Student: The nanobody covers a patch of helix, strands and loops on the nucleotide exchange factor GrpE from Bacteroidota. Numbering is sequential along each chain, with no antibody scheme.

The target is: MIAIINQVFEIQQKLQQRGDTIADRNFKRIYHEFETLGYNVIDPAGRDYKETDTDIEATLSGGLSTGMKITRVLKPIIYQADSGLQPLLVQKGIVIAEGEQK

The starting nanobody is: QVQLVESGGGVVQPGRSLRLSCAASGFDFDILFMGWYRQAPGKQRELVARIFIRTGATNYADSVKGRFTISRDNSKNTMYLQMNSLKPEDTAVYYCAAFVDFPSSPPYLYWGQGTQVTVSS

Predicted complex (target, then binder):
């Protein structure tokens, strides 16, 4: 399941980078099926990066220090919601974080 | 922060209906899913129903399928649980929960204060 989610996410990212929306309804339906199976797929792009975050693994780009943000997402964050109280983190996001210059 | 406020609980006879509401408030957050959980005296809290905000996908506990329906309004800020054909075993404190994503932090599961539902003759 996780490997399938990662491929769907990657395909969606490639189309978004081209500005191509032809498959948007198909992705919504696919993500609906993932959620019916209990998987919540999160794209953390644009989120502030903190080294204390437990849901991502980051490569820091450019060696810059302050105002770090997630600028590129290689793998999404995946939670499995179950009948229990807390969603289970089943995949950390694999990301690139960059500092804001200026 | 996110605040969740439940309403609609009460005392009803078996076979009757209740509708619970949960209103979410706060700033700078996206709700990933909302849900209703319940806890009977001496038991662990259990999932009753959940709705994912992105797609509207739903999950139900087997014990409530066909009797309970989770829904949300078009504003995305209020969730409902329609409880039909209530049974004494549905007696519990019902909690609203929301799994919330913030720009500045990892997602976190927030809980309301709970509302009592009592089904007795």
């Amino acid at each position: 399941m996780i490997a399938i989610i990662n491929q769907v996410f990657e395909i969606q990212q490639k189309l978004q980078q081209r500005g191509d929306t032809i498959a948007d309804r198909n992705f919504k339906r696919i993500y609906h099926e993932f959620e019916t199976l209990g998987y919540n797929v999160i794209d953390p792009a644009g989120r502030d990066y903190k080294e204390t975050d437990t849901d991502i693994e980051a490569t820091l780009s450019g060696g810059l220090s302050t105002g770090m943000k997630i600028t590129r997402v290689l793998k999404p964050i995946i939670y499995q919601a179950d009948s229990g109280l807390q969603p289970l983190l089943v995949q950390k996001g694999i990301v690139i974080a960059e500092g804001e210059q200026k | 922060q996110v605040q969740l406020v439940e309403s609609g609980g009460g005392v009803v006879q078996p076979g009757r209906s209740l509708r619970l509401s949960c209103a979410a408030s706060g700033f700078d957050f996206d709700i990933l899913f909302m849900g209703w959980y319940r806890q009977a005296p001496g038991k662990q809290r259990e999932l009753v129903a959940r709705i994912f905000i992105r797609t509207g996908a739903t999950n139900y506990a087997d014990s409530v399928k066909g009797r309970f329906t989770i829904s949300r309004d078009n504003s995305k800020n209020t969730m409902y649980l329609q409880m039909n054909s209530l049974k004494p075993e549905d007696t519990a404190v019902y909690y609203c929960a929301a799994f919330v994503d913030f720009p500045s932090s990892p997602p976190y599961l927030y809980w309301g204060q709970g509302t009592q539902v009592t089904v007795s003759s």

Tutor: All the structures and effects we discuss are computed predictions, so real binding may differ.

Student: The first trial is F33L in the nanobody's CDR1, where Phe33 rests against target Ala81 and Pro87. Is the predicted effect on affinity positive, negative or null?

Tutor: Strongly negative, and no reliable bound pose emerges. Leucine probably cannot cover this nonpolar patch as an aromatic ring does.

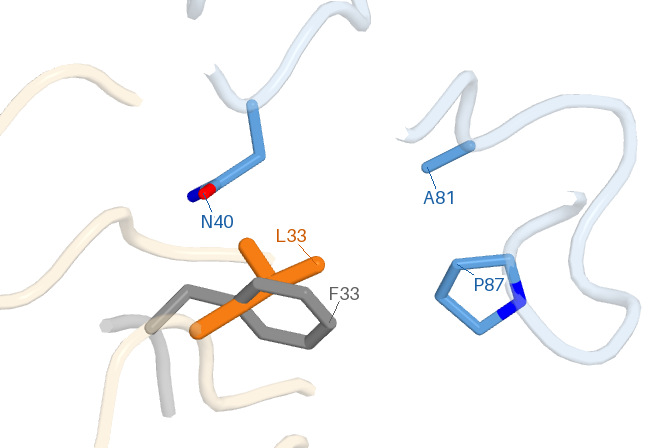
F33L beside target Asn40, Ala81 and Pro87, with the old side chain gray, the new one orange and target residues blue. The close-ups each come from a single predicted structure, whose polar contacts are dashed; the text goes by what most predictions agree on, which may be fewer bonds.

Student: In CDR3, Asp101 grazes target Ile42, while the backbones of Pro103 and Ser104 hydrogen-bond to target Asp48 and Lys50. How does D101W with P103Q and S104I rank against the working design?

Tutor: About level in predicted binding, so it is not kept. Trp101 lies against target Ile42, Pro44 and Arg47, but both hydrogen bonds disappear. Gains and losses may cancel.

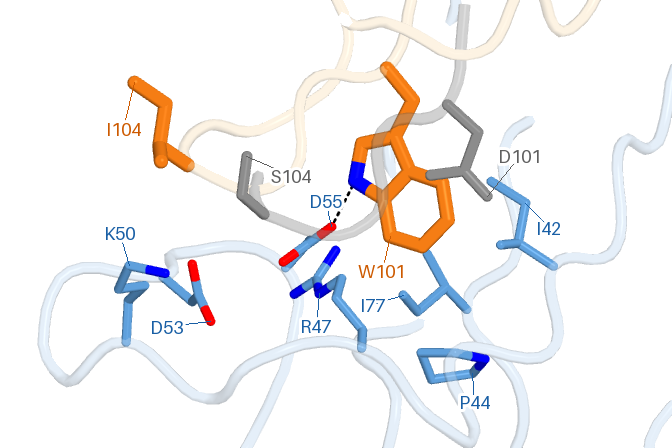
D101W and S104I near target Ile42, Pro44, Arg47 and Lys50.

Student: CDR3's Pro106 sits against target Asp53 and Asp55. Would P106W mature affinity?

Tutor: No, predicted affinity erodes sharply, and the placement becomes uncertain. Tryptophan may be too bulky, or the loop may need proline's rigidity.

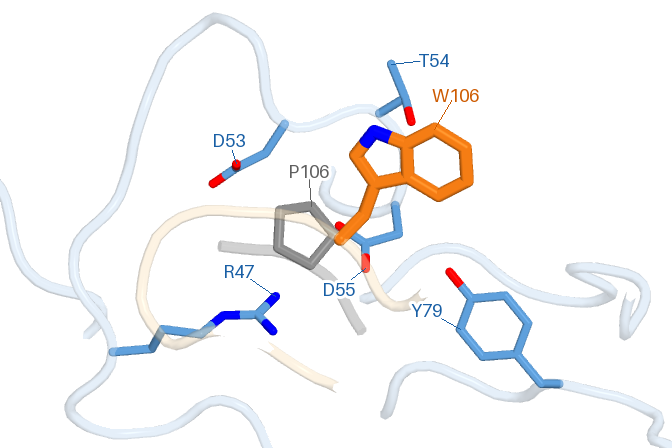
P106W near target Asp53, Asp55 and Tyr79.

Student: In CDR2, Phe52 contacts target Glu35 and Asn40, and Ala57 meets target His32 and Glu35. CDR3's Phe102 brushes target Arg47. How do F52E, A57S and F102N look together?

Tutor: Very poor: modelled binding deteriorates greatly, with no dependable pose. Glu52 might repel target Glu35, though the three effects cannot be separated.

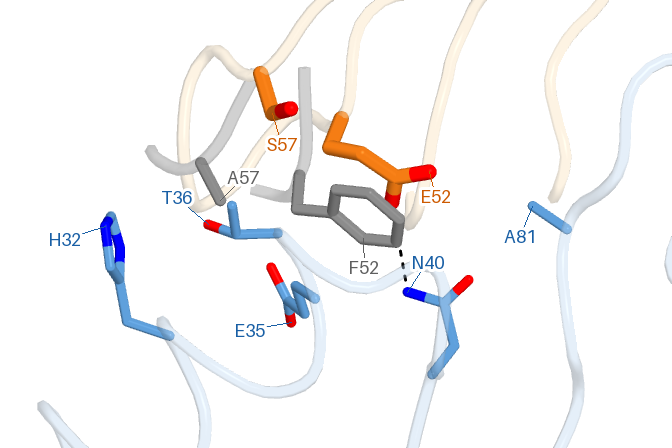
F52E and A57S near target His32, Glu35 and Asn40.

Student: Next, F33L comes with F99L and S104D. The two rings share target Pro87, Phe99 also touches target Tyr79, and Ser104's backbone bonds to target Lys50. What is the effect?

Tutor: Negative for predicted affinity. Losing both rings plausibly weakens packing, but without a trustworthy pose, contacts cannot explain why the drop is smaller than for F33L alone.

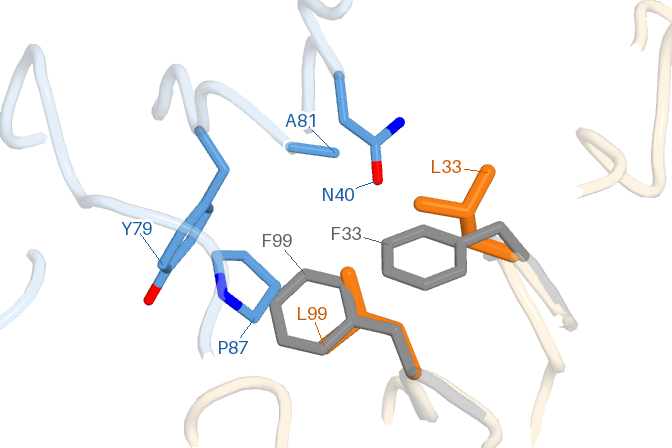
F33L and F99L overlaid on the earlier pose, near target Tyr79, Ala81 and Pro87.

Student: CDR2's Arg54 leans on target Tyr31, forms a salt bridge with Glu35 and hydrogen-bonds to Val41's backbone. Where does R54M rank when joined by F52Y and F102E, beside target Asn40 and Arg47 respectively?

Tutor: Far below the working design in predicted binding, with no settled pose. Methionine cannot supply arginine's polar contacts, a plausible cause that this trial does not isolate.

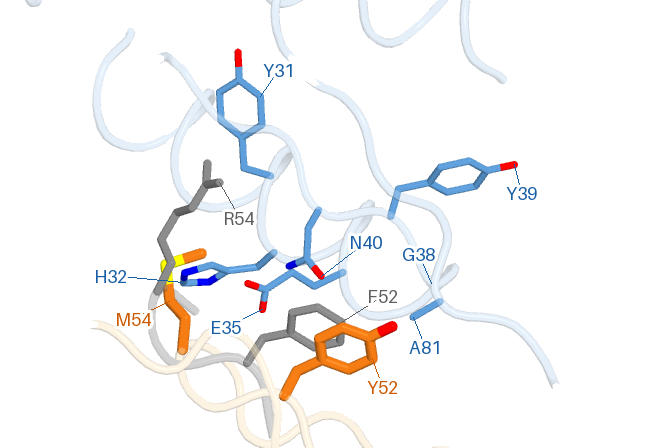
F52Y and R54M near target Tyr31, Glu35 and Asn40.

Student: CDR2's Thr55 nestles against target Tyr31 and His32 and hydrogen-bonds to Glu35. In CDR3, Ser105 skims target Arg47 and Pro107 rests on target Tyr79. Would T55N, S105H and P107M mature affinity?

Tutor: No, expected affinity falls steeply, and no clear pose remains. The helix contact, CDR3's shape or both could be disturbed.

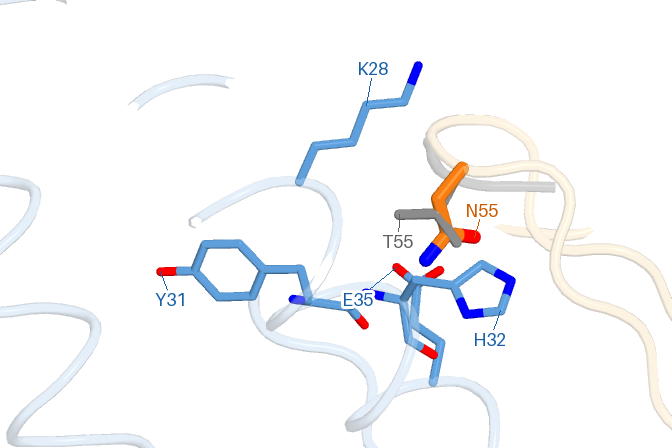
T55N overlaid on the earlier pose, near target Tyr31, His32 and Glu35.

Student: How does A57V look, where alanine meets target His32 and Glu35?

Tutor: Poor: predicted binding weakens and the pose is uncertain. There may be too little room beside the helix for a branched side chain.

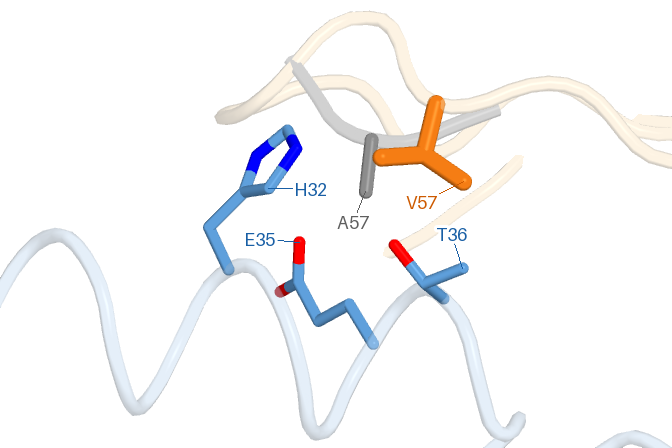
A57V near target His32, Glu35 and Thr36.

Student: R54Y replaces the arginine engaging target Tyr31, Glu35 and Val41. Positive, negative or null?

Tutor: Strongly negative in the prediction, without a credible pose. Tyrosine lacks the positive charge and probably cannot reproduce the bond to the target backbone.

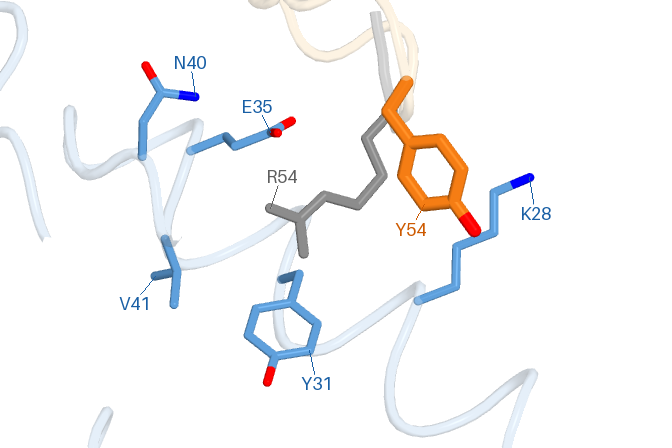
R54Y near target Tyr31, Glu35 and Val41.

Student: How does F99L rank alone, changing the ring against target Tyr79 and Pro87?

Tutor: Far below the working design in computed binding, with its placement unresolved. The broad, flat ring likely spans those residues better than leucine.

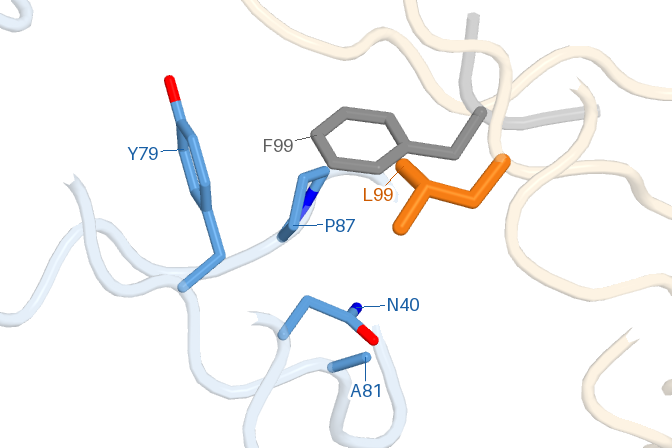
F99L near target Tyr79 and Pro87.

Student: Would F33I, R54I and P107L mature affinity? The original residues touch target Ala81, Glu35 and Tyr79 respectively, among others.

Tutor: No, predicted affinity drops heavily, and no convincing pose appears. Positions 33 and 54 are each sensitive alone, so either could contribute, as could the lost proline.

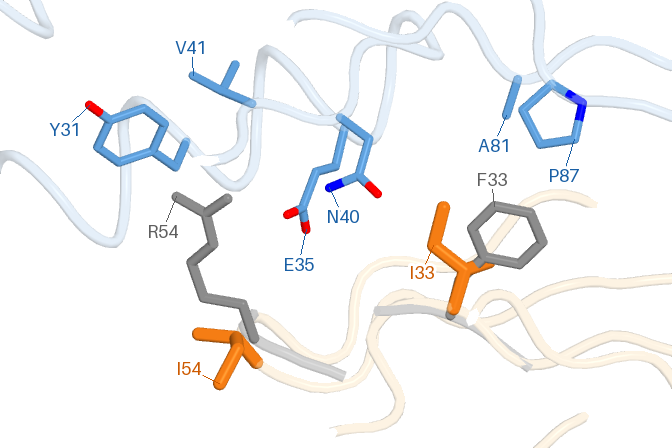
R54I and F33I overlaid on the earlier pose, near target Tyr31, Glu35, Ala81 and Pro87.

Student: Pro103 shares a backbone hydrogen bond with target Asp48. How does P103R look?

Tutor: Promising: predicted binding improves, and this becomes the working design. Arg103 only brushes target Arg47 and Asp48, so contacts do not explain the gain. Its charge may suit this aspartate-rich loop.

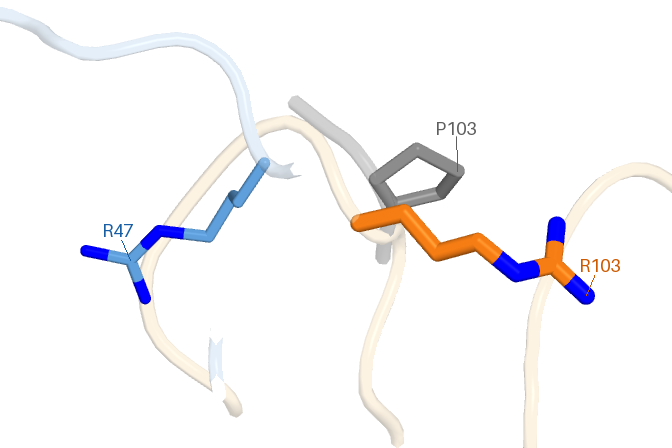
P103R near target Arg47.

Student: Ser105 lightly touches target Arg47 and Lys50. What effect does S105G have?

Tutor: A positive one on predicted affinity, so it is carried forward. Gly105's backbone hydrogen-bonds to target Arg47, and Phe52 gains contact with target Gly38. Glycine's flexibility probably lets the loop settle closer.

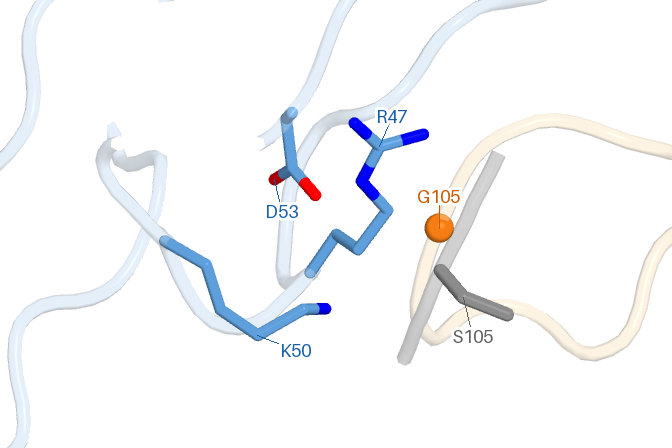
S105G near target Arg47, Lys50 and Asp53.

Student: G105E then replaces that glycine bonded to target Arg47. Where does it rank?

Tutor: Below the working design in modelled binding, so glycine stays. Glu105 merely grazes target Arg47, and Phe52 loses target Gly38. Backbone fit seems to matter more here than opposite charge.

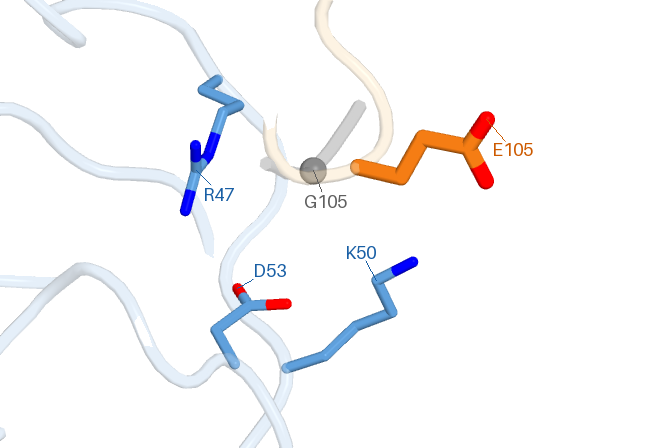
G105E near target Arg47, Lys50 and Asp53.

Student: CDR1's Leu32 rests on target Ile42, which Asp101 skims, and Phe33 covers target Ala81 and Pro87. Would L32Y, F33Y and D101T mature affinity?

Tutor: No, predicted affinity stays about flat, and the set is dropped. Tyr32 hydrogen-bonds to target Glu35 and Val41's backbone, Tyr33 shifts to target Asn40, and Thr101 meets target Ile42. However, the nanobody's Arg50 loses target Ala81, perhaps offsetting those gains.

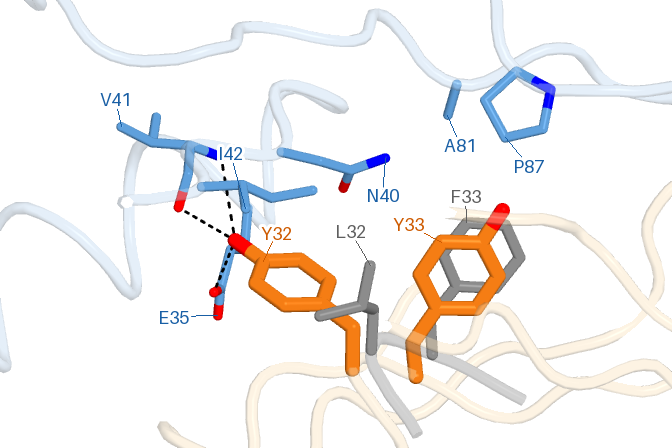
L32Y and F33Y near target Glu35, Asn40, Val41 and Ile42.

Student: In the working design, CDR2's Arg50 lies against target Ala81 and hydrogen-bonds to its backbone. How does R50E look?

Tutor: Very poor, with much weaker binding expected. Glu50 scarcely reaches target Ala81, and Phe33 loses that contact too. Glutamate cannot donate the hydrogen bond and may be repelled by target Asp82.

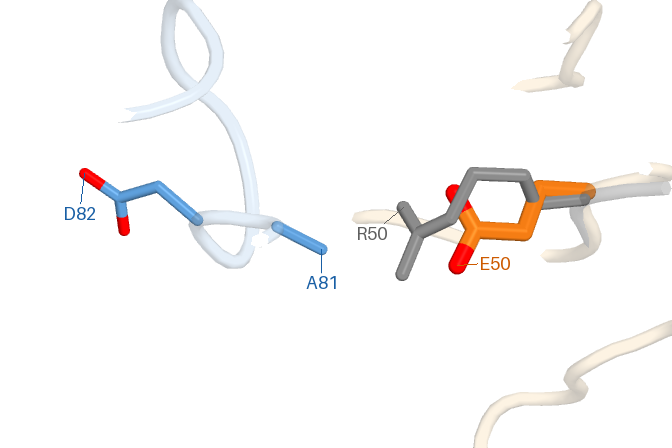
R50E near target Ala81 and Asp82.

Student: What is the effect of L32N, I53A and D101T? Leu32 contacts target Ile42, Asp101 grazes it, and CDR2's Ile53 has no steady partner.

Tutor: Positive for predicted affinity, and all three mutations are kept. Asn32 touches target Asn40 and Ile42, while Ala53 and Thr101 add no contacts. Arg103 and Ser104 engage target Asp48 and Pro107 reaches target Ile42, although Ser104's backbone bond to target Lys50 goes. The loops may seat better, but no single mutation can take the credit.

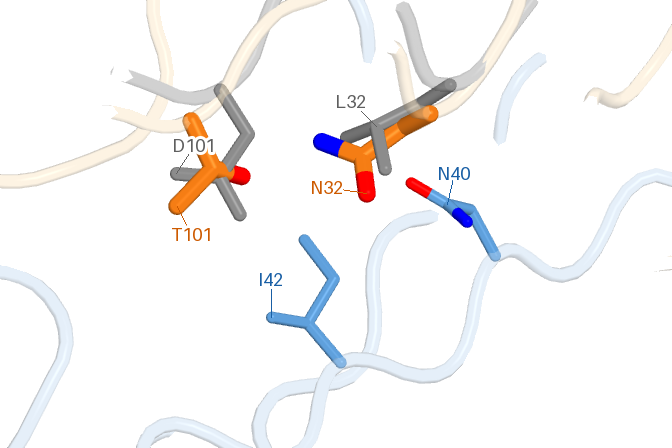
L32N and D101T near target Asn40 and Ile42.

Student: How does F52Y rank alone, at the ring against target Glu35 and Asn40?

Tutor: About level in predicted binding, so Phe52 stays. Tyr52 keeps both partners, suggesting the hydroxyl is tolerated. Asn32 gains a hydrogen bond to target Asn40 but loses Ile42, while Phe33 and Arg50 lose their packing against target Ala81.

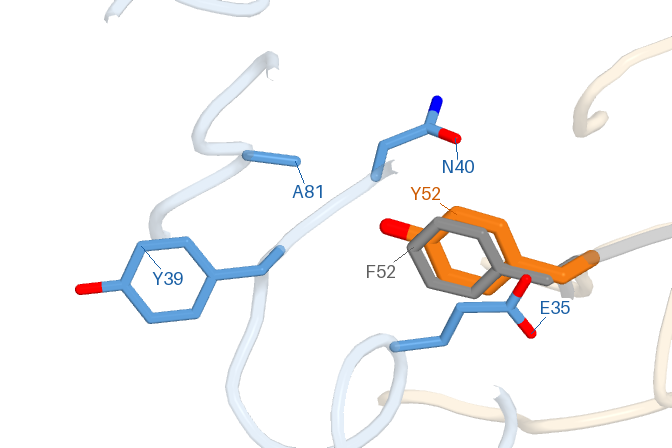
F52Y near target Glu35, Asn40 and Ala81.

Student: Which design is best overall?

Tutor: The one carrying L32N, I53A, D101T, P103R and S105G. It is predicted to bind far better than the start, with a confidently modelled interface.

Its sequence is: QVQLVESGGGVVQPGRSLRLSCAASGFDFDINFMGWYRQAPGKQRELVARIFARTGATNYADSVKGRFTISRDNSKNTMYLQMNSLKPEDTAVYYCAAFVTFRSGPPYLYWGQGTQVTVSS

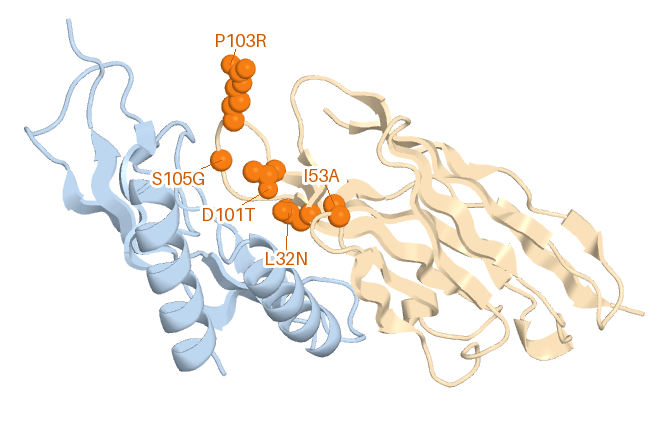
The final complex, with the target pale blue, the nanobody pale orange and side chains that differ from the start as orange spheres.

Student: What does this target want from a binder?

Tutor: The predictions favor aromatic rings at nanobody positions 33 and 99, over target Tyr79, Ala81 and Pro87. They favor arginines at 50 and 54, which bond to the target backbone near acidic residues. Beside the helix, small Ala57 is preferred to valine, while position 52 accepts phenylalanine or tyrosine. In CDR3 they favor Arg103, Gly105 and Pro106 along the target's charged loop. The nanobody's Asn32, Ala53 and Thr101 are supported only as a set.

They argue against leucine at 33 or 99, glutamate at 50 or 105, replacing Arg54, and tryptophan at 106. Extra contacts alone need not improve predicted binding, especially when existing hydrogen bonds are lost in exchange.